The target is the DNA polymerase beta domain protein region from Aminomonas paucivorans.

Target sequence: MTGGALDGVASEGVIRGILEEVLKGSPVRVWLFGSRARGDARPLSDWDLFLQMPEGGAVPPDLLARLAEALEASVVPCFVDLVDGARASEGLREKVRKEGLLWRDW

Starting antibody Fv, with heavy (HC) and light (LC) chains each numbered sequentially: VH: EVQLVESGGGLVQPGGSLRLSCAASGFTVGFYTMHWVRQAPGKGLEWVGWINARDGDTNYADSVKGRFTISADTSKNTAYLQMNSLRAEDTAVYYCARLATRVRVRGISLNYFDYWGQGTLVTVSS VL: DIQMTQSPSSLSASVGDRVTITCRASQDISNDLAWYQQKPGKAPKLLIYSASYLKSGVPSRFSGSGSGTDFTLTISSLQPEDFATYYCQQSYDLPYTFGQGTKVEIK

This is the structural model for those sequences.
């Protein structure tokens, strides 16, 4: 029975719901990247999220912390990696450009 | 809602044994690190040990190594603390706590105890 | 093991006072520090994590600062419900360790 652990589709719904609620009114763009964006994820693969502010600015620390808290309190069973785009390496930015899926626009 | 409920505390003589349970609801124990923290009457908090319920790894404070064993039963969503060779200095309220470890953010440490049980008292006395 | 030393061990203060509690680690722990509040007969409650991040639902009069070895919890205007014992805790390395606690009492 899958009722004790969320599958990838249900986990995506939970994560995206949290993003919309916490980031409401904020100009934060969110990209999914990594194996879940490529389509080669396993059931317990990480969720890799890239957060982007306008003009290359850093995500406000308090907002990032609130998002992390909400995700940690959720029923999502997998690791969730939150990357502040302002602090990302150029290699990671290129990866997101190549394979990222836009989950939330500004 | 996340809840943790400890049980199994009581009075025990020195040298005796006791098993504490930490029943979890609102989350799956198998995806977390579960910790035991104790507090002697009128004293501060002392970390006892942990289990990573994903792979069964454990670690213990030196004060309890060799005497205490932490385990988890993921089918019952419960962590356990088996306490053997109890001593008077083990008298304490025992808390279980969940470590927040699933979300990773560079530059922010999320290794904190986000949920605690209400504790169960263990008294070791002749 | 990483020793966590809190100062003071107790203090007396009046409602409205600014209260400062310090915590020193015996080695660099980066920002792997949390602050907890504990009232008698209750489990500890998380206030601050990562040295300076306010847990959701905690009043904004609480703040944390520091990194490395020296950390501070500040209550900008003490309220009646803030009379409690406060603990810092490092999560940099096992075993995780707590400060001895700081009891904040009514003057």
């Amino acid at each position: 029975m899958t009722g004790g652990a969320l599958d990838g589709v249900a986990s995506e719904g939970v994560i995206r719901g949290i993003l919309e609620e916490v980031l409401k009114g904020s100009p934060v763009r969110v990209w999914l990247f990594g194996s879940r964006a490529r389509g080669d994820a396993r059931p317990l693969s990480d969720w890799d999220l890239f957060l982007q502010m306008p003009e290359g600015g850093a995500v406000p620390p308090d907002l990032l912390a609130r998002l992390a808290e909400a995700l940690e309190a959720s029923v999502v069973p997998c690791f969730v990696d939150l990357v502040d785009g302002a602090r990302a390496s150029e290699g990671l930015r290129e990866k997101v450009r190549k394979e990222g899926l836009l989950w939330r626009d500004w | 809602e996340v809840q943790l409920v400890e049980s199994g505390g009581g009075l025990v003589q020195p040298g005796g044994s006791l098993r504490l349970s930490c029943a979890a609801s609102g989350f799956t124990v198998g995806f977390y690190t579960m910790h035991w923290v104790r507090q002697a009457p009128g004293k501060g908090l002392e970390w006892v040990g942990w289990i990573n319920a994903r792979d069964g790894d454990t670690n213990y404070a030196d004060s309890v190594k060799g005497r205490f064993t932490i385990s988890a039963d993921t089918s019952k969503n419960t962590a356990y603390l088996q306490m053997n060779s109890l001593r008077a200095e083990d008298t304490a309220v025992y808390y279980c706590a969940r470590l927040a470890t699933r979300v990773r953010v560079r530059g922010i440490s999320l290794n904190y105890f986000d949920y605690w049980g209400q504790g169960t008292l263990v008294t070791v006395s002749s | 093991d990483i020793q966590m030393t809190q100062s003071p061990s107790s203090l007396s203060a009046s409602v409205g006072d600014r209260v400062t509690i310090t915590c020193r680690a015996s080695q660099d722990i980066s920002n792997d520090l949390a602050w907890y509040q504990q009232k008698p007969g209750k489990a500890p409650k998380l206030l601050i994590y990562s040295a300076s991040y306010l847990k959701s639902g905690v009043p904004s009069r609480f703040s944390g600062s520091g990194s490395g070895t020296d950390f501070t919890l500040t209550i900008s205007s003490l309220q009646p419900e803030d009379f409690a014992t406060y603990y810092c805790q490092q999560s940099y390395d096992l075993p995780y360790t707590f400060g001895q606690g700081t009891k904040v009492e009514i003057k």

All structures here are computed, as is every verdict on whether a change helps, harms or preserves binding; nothing is measured.

The first trial combines HC Arg102Tyr with LC Tyr49Arg, and affinity for the target will probably fall sharply as a result. In the starting design, the HC Arg102 side chain in CDR-H3 hydrogen bonds to the backbone of target Glu72, Ser74 and Val76, where a helix runs out into a loop. LC Tyr49, a framework residue, hydrogen bonds to target Glu69. The variant yields no reliable model of the complex, so its contacts are unknown. A rigid, neutral ring seems a poor substitute for a flexible cation among backbone carbonyls, but this pair cannot tell us which mutation is responsible. The starting design remains the current lead.

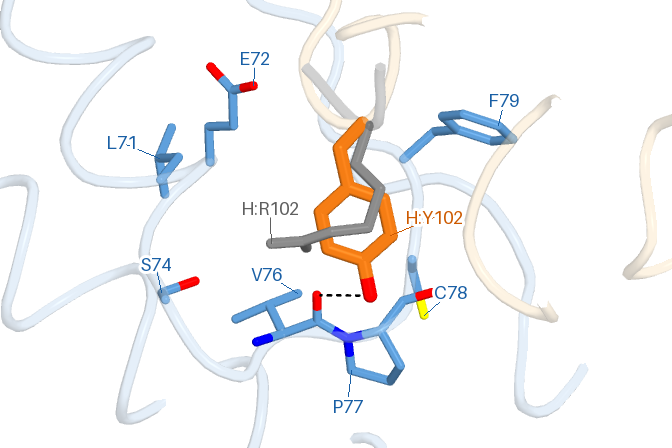
HC Arg102Tyr beside target Glu72, Ser74 and Val76, with the old side chain in gray, the new one in orange and target residues in blue. The close-ups each come from a single predicted structure, whose polar contacts are dashed; only those that persist from model to model count as bonds in the text.

Benchmarked against the current lead, the LC Tyr53Trp variant ranks lower for predicted binding. This CDR-L2 tyrosine rests on target Ala65, and tryptophan extends that contact along the helix to Pro61 and Leu64. However, HC Leu110 loses its packing against target Ala68, and LC Lys55 loses its packing against target Glu69. The larger ring may gain its own contacts by pushing its neighbors off the helix. Tyrosine stays.

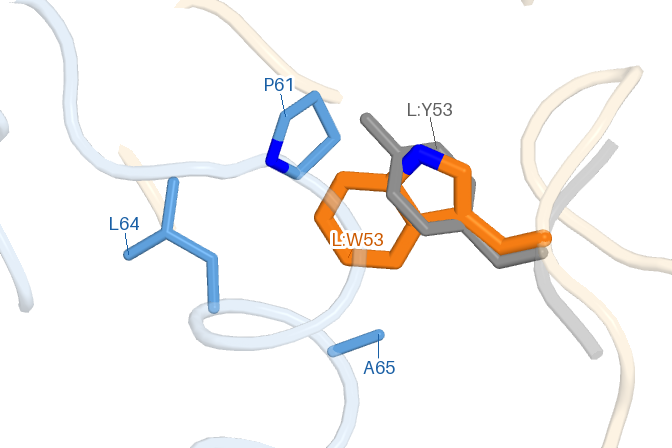
LC Tyr53Trp with target Pro61, Leu64 and Ala65.

Together, HC Arg102Lys and LC Tyr53Val are predicted to be roughly binding-neutral. Lysine reproduces the hydrogen bonds to the backbone of target Glu72, Ser74 and Val76, keeps the main-chain pairing with Val80 and adds contact with Cys78. The smaller valine only grazes target Ala65. This suggests that another long, positive donor can do the arginine's job and that the LC ring is dispensable, although opposing effects could be cancelling. Neither mutation is kept.

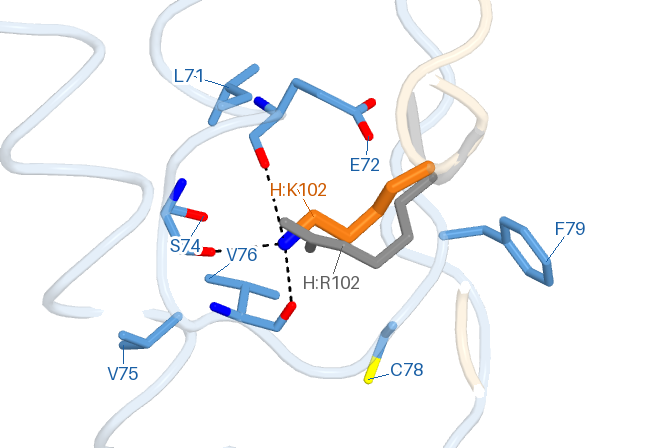
HC Arg102Lys with target Glu72, Ser74, Val76 and Cys78.

Upon HC Leu99Tyr, the complex is expected to form more readily. Neither side chain at this position near the base of CDR-H3 makes lasting contact with the target. The difference appears elsewhere, as a new hydrogen bond from LC Ser56 to target Glu69. Tyrosine may adjust how the loop and the two chains sit together, but the contacts do not establish that. This variant becomes the current lead.

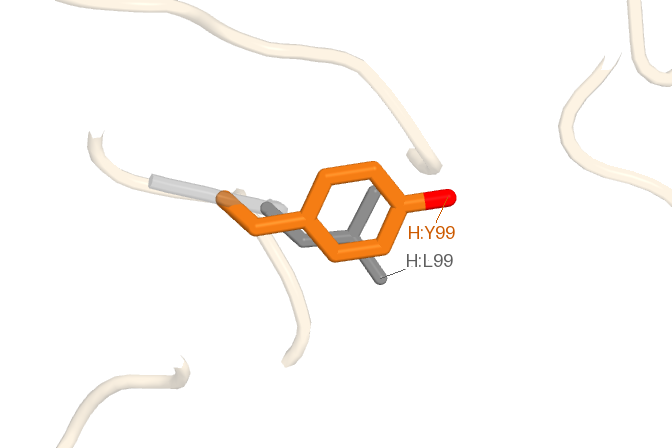
HC Leu99Tyr, with no target residue near enough to be drawn.

Introducing HC Arg54Tyr and HC Arg104Ile greatly decreases the binder's predicted affinity. In the current lead, HC Arg54 in CDR-H2 only brushes target Leu44 and Pro77. HC Arg104 does much more: it forms salt bridges with target Asp46 and Asp81 and lies against Phe79, while its main chain pairs with Val80 and Leu82 of a target strand. The variant cannot be placed on the target with any certainty. Isoleucine has no charge to offer the aspartates, which makes it the likelier cause, though it is not tested alone. Both arginines stay.

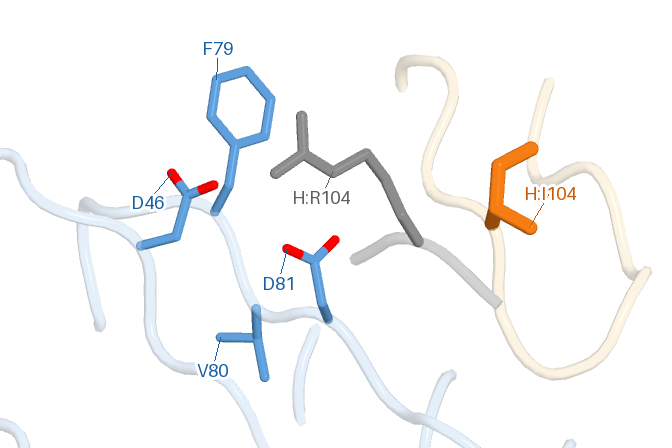
HC Arg104Ile, with the variant overlaid on the earlier design's pose, beside target Asp46, Phe79, Val80 and Asp81.

With HC Leu110Tyr, affinity for the target will probably drop steeply. The CDR-H3 leucine sits against target Ala68, and with tyrosine there is no dependable bound structure to inspect. Alanine is small, so a partner packing on it comes close to the helix backbone. My reading is that the space suits a compact aliphatic group and cannot take an aromatic ring. The mutation is dropped.

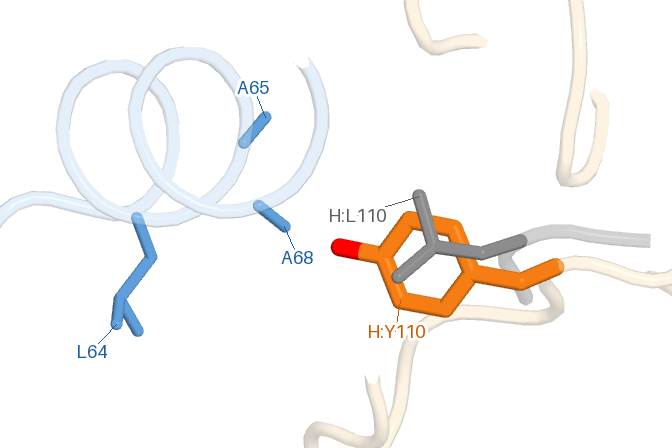
HC Leu110Tyr with target Leu64, Ala65 and Ala68.

Compared with the current lead, the variant carrying HC Phe31Ile and HC Arg106Trp ranks higher for predicted binding. In CDR-H1, phenylalanine touches target Ala5 and Pro77, whereas isoleucine keeps only Pro77. In CDR-H3, the arginine has no persistent partner, but tryptophan packs against target Arg87. An indole is a good surface for an arginine side chain, and the swap also removes possible repulsion between like charges. That is a plausible source of the gain, but the credit belongs to the pair, and both are carried forward.

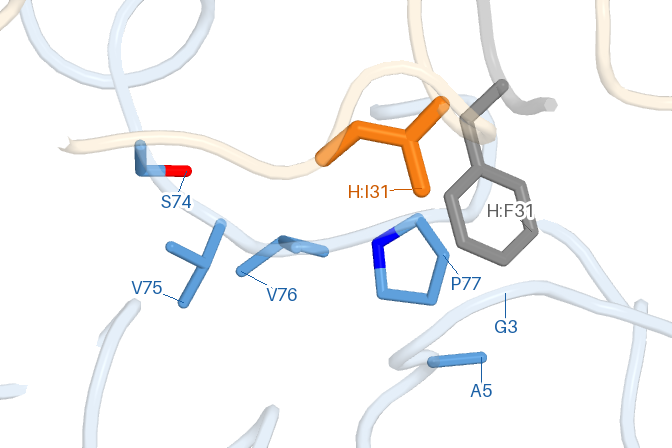
HC Phe31Ile with target Ala5, Val76 and Pro77.

LC Tyr49Trp is a predicted loss for binding. In the current lead, the tyrosine hydrogen bonds to both target Glu69 and the backbone of Ala65, and it also packs against Glu69. Tryptophan retains only a packing contact with Ala65. A new hydrogen bond from HC Thr28 to the backbone of target Gly4 evidently does not compensate. The indole can donate a hydrogen bond, but presumably not from where the tyrosine hydroxyl sits, so tyrosine is retained.

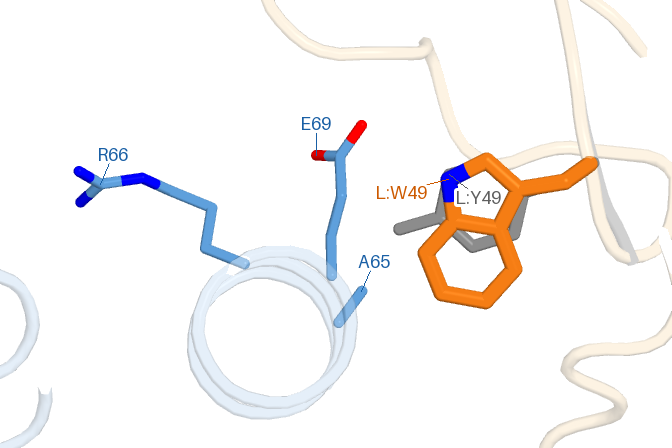
LC Tyr49Trp with target Ala65, Arg66 and Glu69.

When HC Arg102Tyr is paired with HC Leu110Trp, the complex is expected to form far less readily. By now HC Arg102 supplements its hydrogen bonds with a salt bridge to target Glu72 and packing on Pro77, while HC Leu110 still covers target Ala68. No trustworthy binding mode emerges for the variant. Either mutation could be enough, since one removes a charged donor and the other puts an even larger ring where tyrosine already fares badly. The current lead is unchanged.

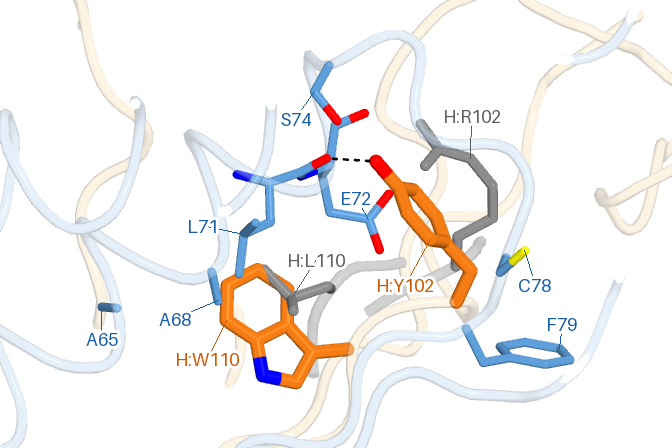
HC Arg102Tyr and HC Leu110Trp with target Ala68, Leu71, Glu72 and Ser74.

Within the binder, HC Thr28His plus HC Arg102Pro sharply lowers predicted affinity. The CDR-H1 threonine makes only glancing contact with target Gly4, whereas the arginine is central to the interface. Again, the modelled complex is too uncertain to read. Proline lacks both the charged side chain and a backbone NH, and it restricts the main chain just where CDR-H3 pairs with target Val80. I suspect the proline, although the histidine's share is unknown. Neither is adopted.

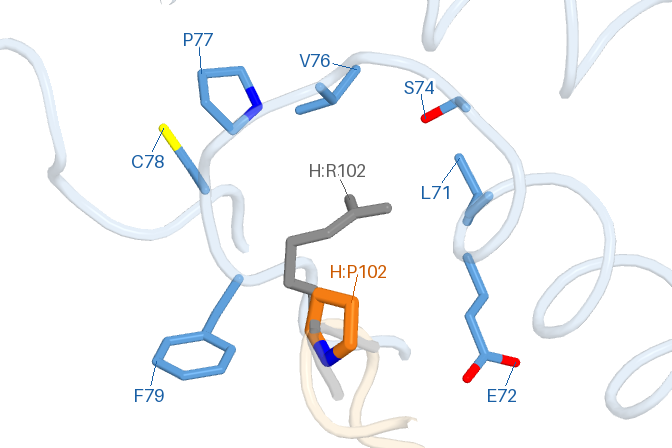
HC Arg102Pro with target Glu72, Ser74, Val76 and Pro77.

With HC Arg102Tyr on its own, affinity will probably decrease a great deal. This time the contacts can be read. The residue's main chain still hydrogen bonds to target Glu72 and Val80, and the ring finds target Phe79. Gone are the salt bridge, the contact with Pro77 and the side-chain hydrogen bonds to the backbone of Glu72, Ser74 and Val76. Since lysine preserves those hydrogen bonds, the likely requirement is a flexible, positive donor at the helix end, where exposed carbonyls welcome one. This mutation alone could account for the earlier losses that include it. Arginine stays.

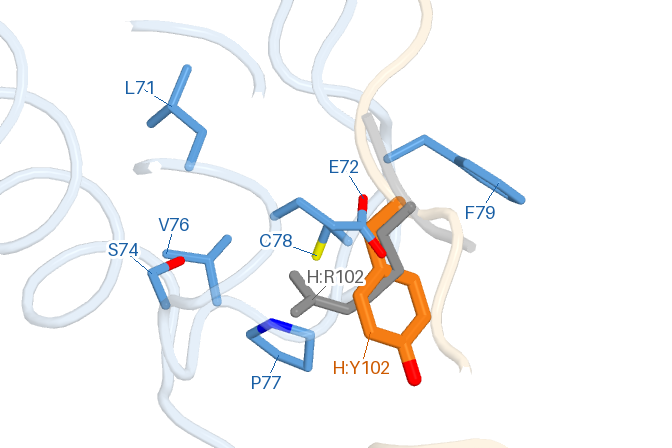
HC Arg102Tyr with target Glu72, Ser74, Val76 and Phe79.

Set against the current lead, HC Asn111Arg ranks higher for predicted binding. Neither the asparagine nor the arginine at this CDR-H3 position holds a contact with the target, so the contacts do not explain the result. Extra positive charge might suit a surface bearing target Glu69 and Glu72, or the loop might be better supported, but both ideas are conjecture. The mutation joins the current lead.

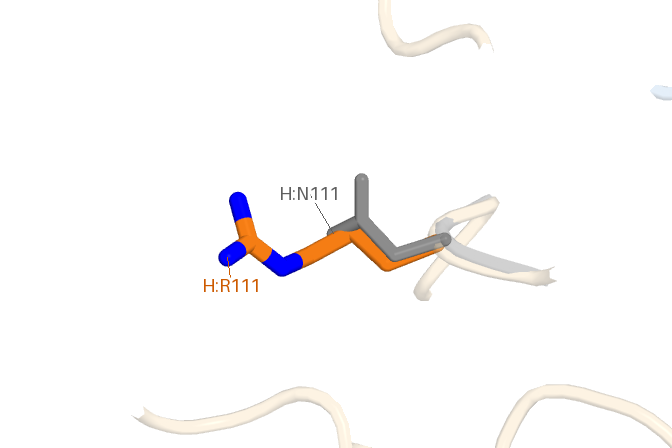
HC Asn111Arg, with no target residue close enough to show.

LC Tyr49Met is a large predicted loss for binding. The tyrosine's hydrogen bonds to target Glu69 and the Ala65 backbone disappear, and methionine scarcely reaches Glu69. The effect spreads, with HC Ile108 coming off target Ala65 and LC Lys55 no longer packing on target Glu69. Taken with the tryptophan result, this suggests that hydrophobic bulk is insufficient and that a ring-mounted hydroxyl helps seat the binder on this helix. Tyrosine is kept.

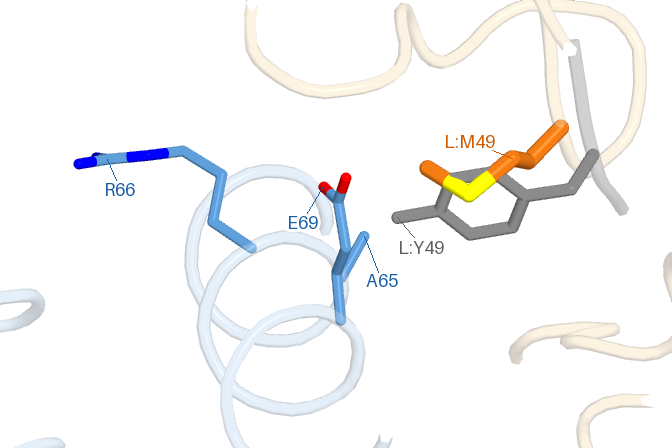
LC Tyr49Met with target Ala65, Arg66 and Glu69.

Upon HC Thr101Asn and LC Asp93Ser, the complex is expected to form more readily. The CDR-H3 residue hydrogen bonds to target Glu72 through its main chain both before and after, and the CDR-L3 residue stays clear of the target in either form. HC Arg102 even loses its packing on target Pro77, so the contacts offer no explanation. Removing a negative charge could help against an acidic site, but the two mutations are not separated. Both are carried forward.

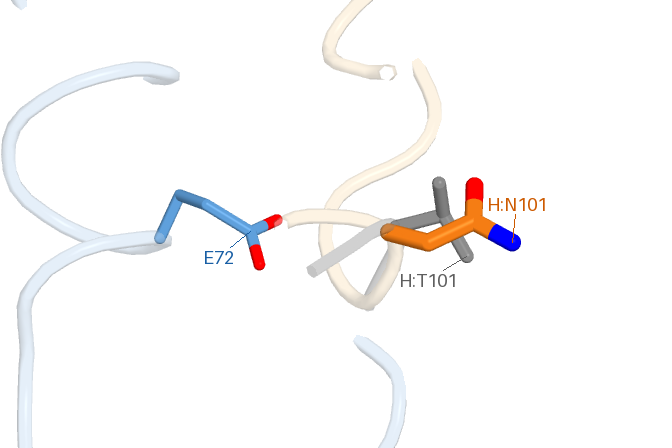
HC Thr101Asn with target Glu72.

Making HC Ala100Pro and LC Leu54Ile leaves predicted affinity about where it is. Proline in CDR-H3 packs against target Glu72 as alanine does, and isoleucine in CDR-L2 has the same marginal contact with target Glu69 as leucine. HC Leu110 picks up contact with target Glu72, without any evident benefit. The pair appears to be tolerated, but it is not kept.

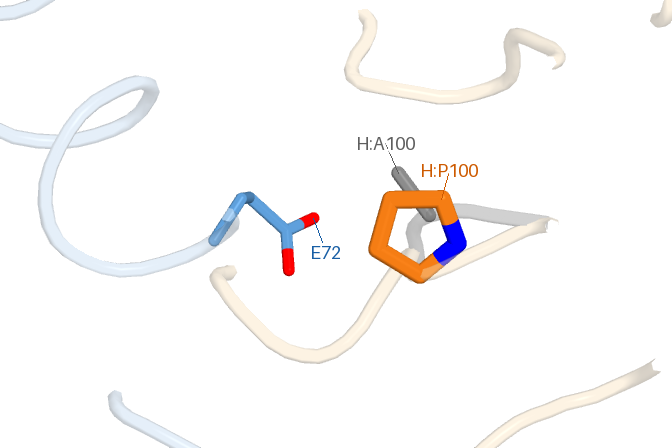
HC Ala100Pro with target Glu72.

The best design overall carries HC Phe31Ile, Leu99Tyr, Thr101Asn, Arg106Trp and Asn111Arg, together with LC Asp93Ser. Its predicted binding is far better than that of the starting design, and its interface is modelled with confidence.

Final sequence: VH: EVQLVESGGGLVQPGGSLRLSCAASGFTVGIYTMHWVRQAPGKGLEWVGWINARDGDTNYADSVKGRFTISADTSKNTAYLQMNSLRAEDTAVYYCARYANRVRVWGISLRYFDYWGQGTLVTVSS VL: DIQMTQSPSSLSASVGDRVTITCRASQDISNDLAWYQQKPGKAPKLLIYSASYLKSGVPSRFSGSGSGTDFTLTISSLQPEDFATYYCQQSYSLPYTFGQGTKVEIK

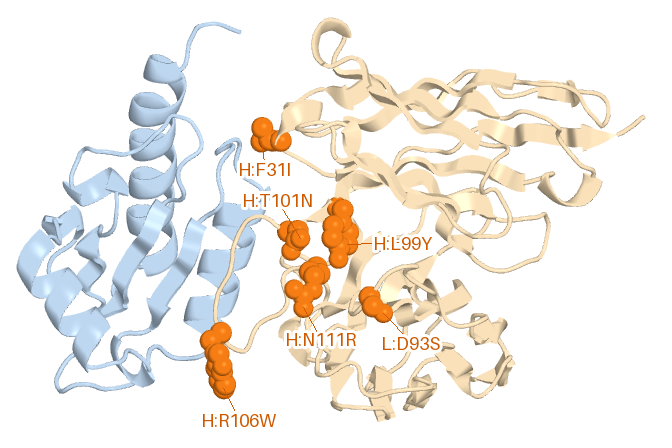
The whole final complex, with the target in pale blue, the binder in pale orange and side chains that differ from the start as orange spheres.

For this target, the predictions favor a CDR-H3 that pairs its main chain with target Val80 and Leu82 and presents positive side chains at HC 102 and HC 104. The first should be arginine, or possibly lysine, to meet target Glu72 and the backbone at the helix end. The second is best left as arginine, facing target Asp46 and Asp81. Around them, the models place aliphatic HC Val103, Val105, Ile108 and Leu110 on the patch formed by target Leu64, Ala65, Ala68, Leu71 and Leu82, with HC Trp106 against target Arg87. On the light chain, they favor LC Tyr49 hydrogen bonding to target Ala65 and Glu69, with LC Lys55 and Ser56 also engaging that glutamate.

The predictions argue against tyrosine or proline at HC 102, aromatic rings at HC 110, tryptophan at LC 53, replacing LC Tyr49 and, probably, removing the charge at HC 104. The computed gains all leave that core intact and come from its edges or from positions without direct contact, such as HC 99 and HC 111.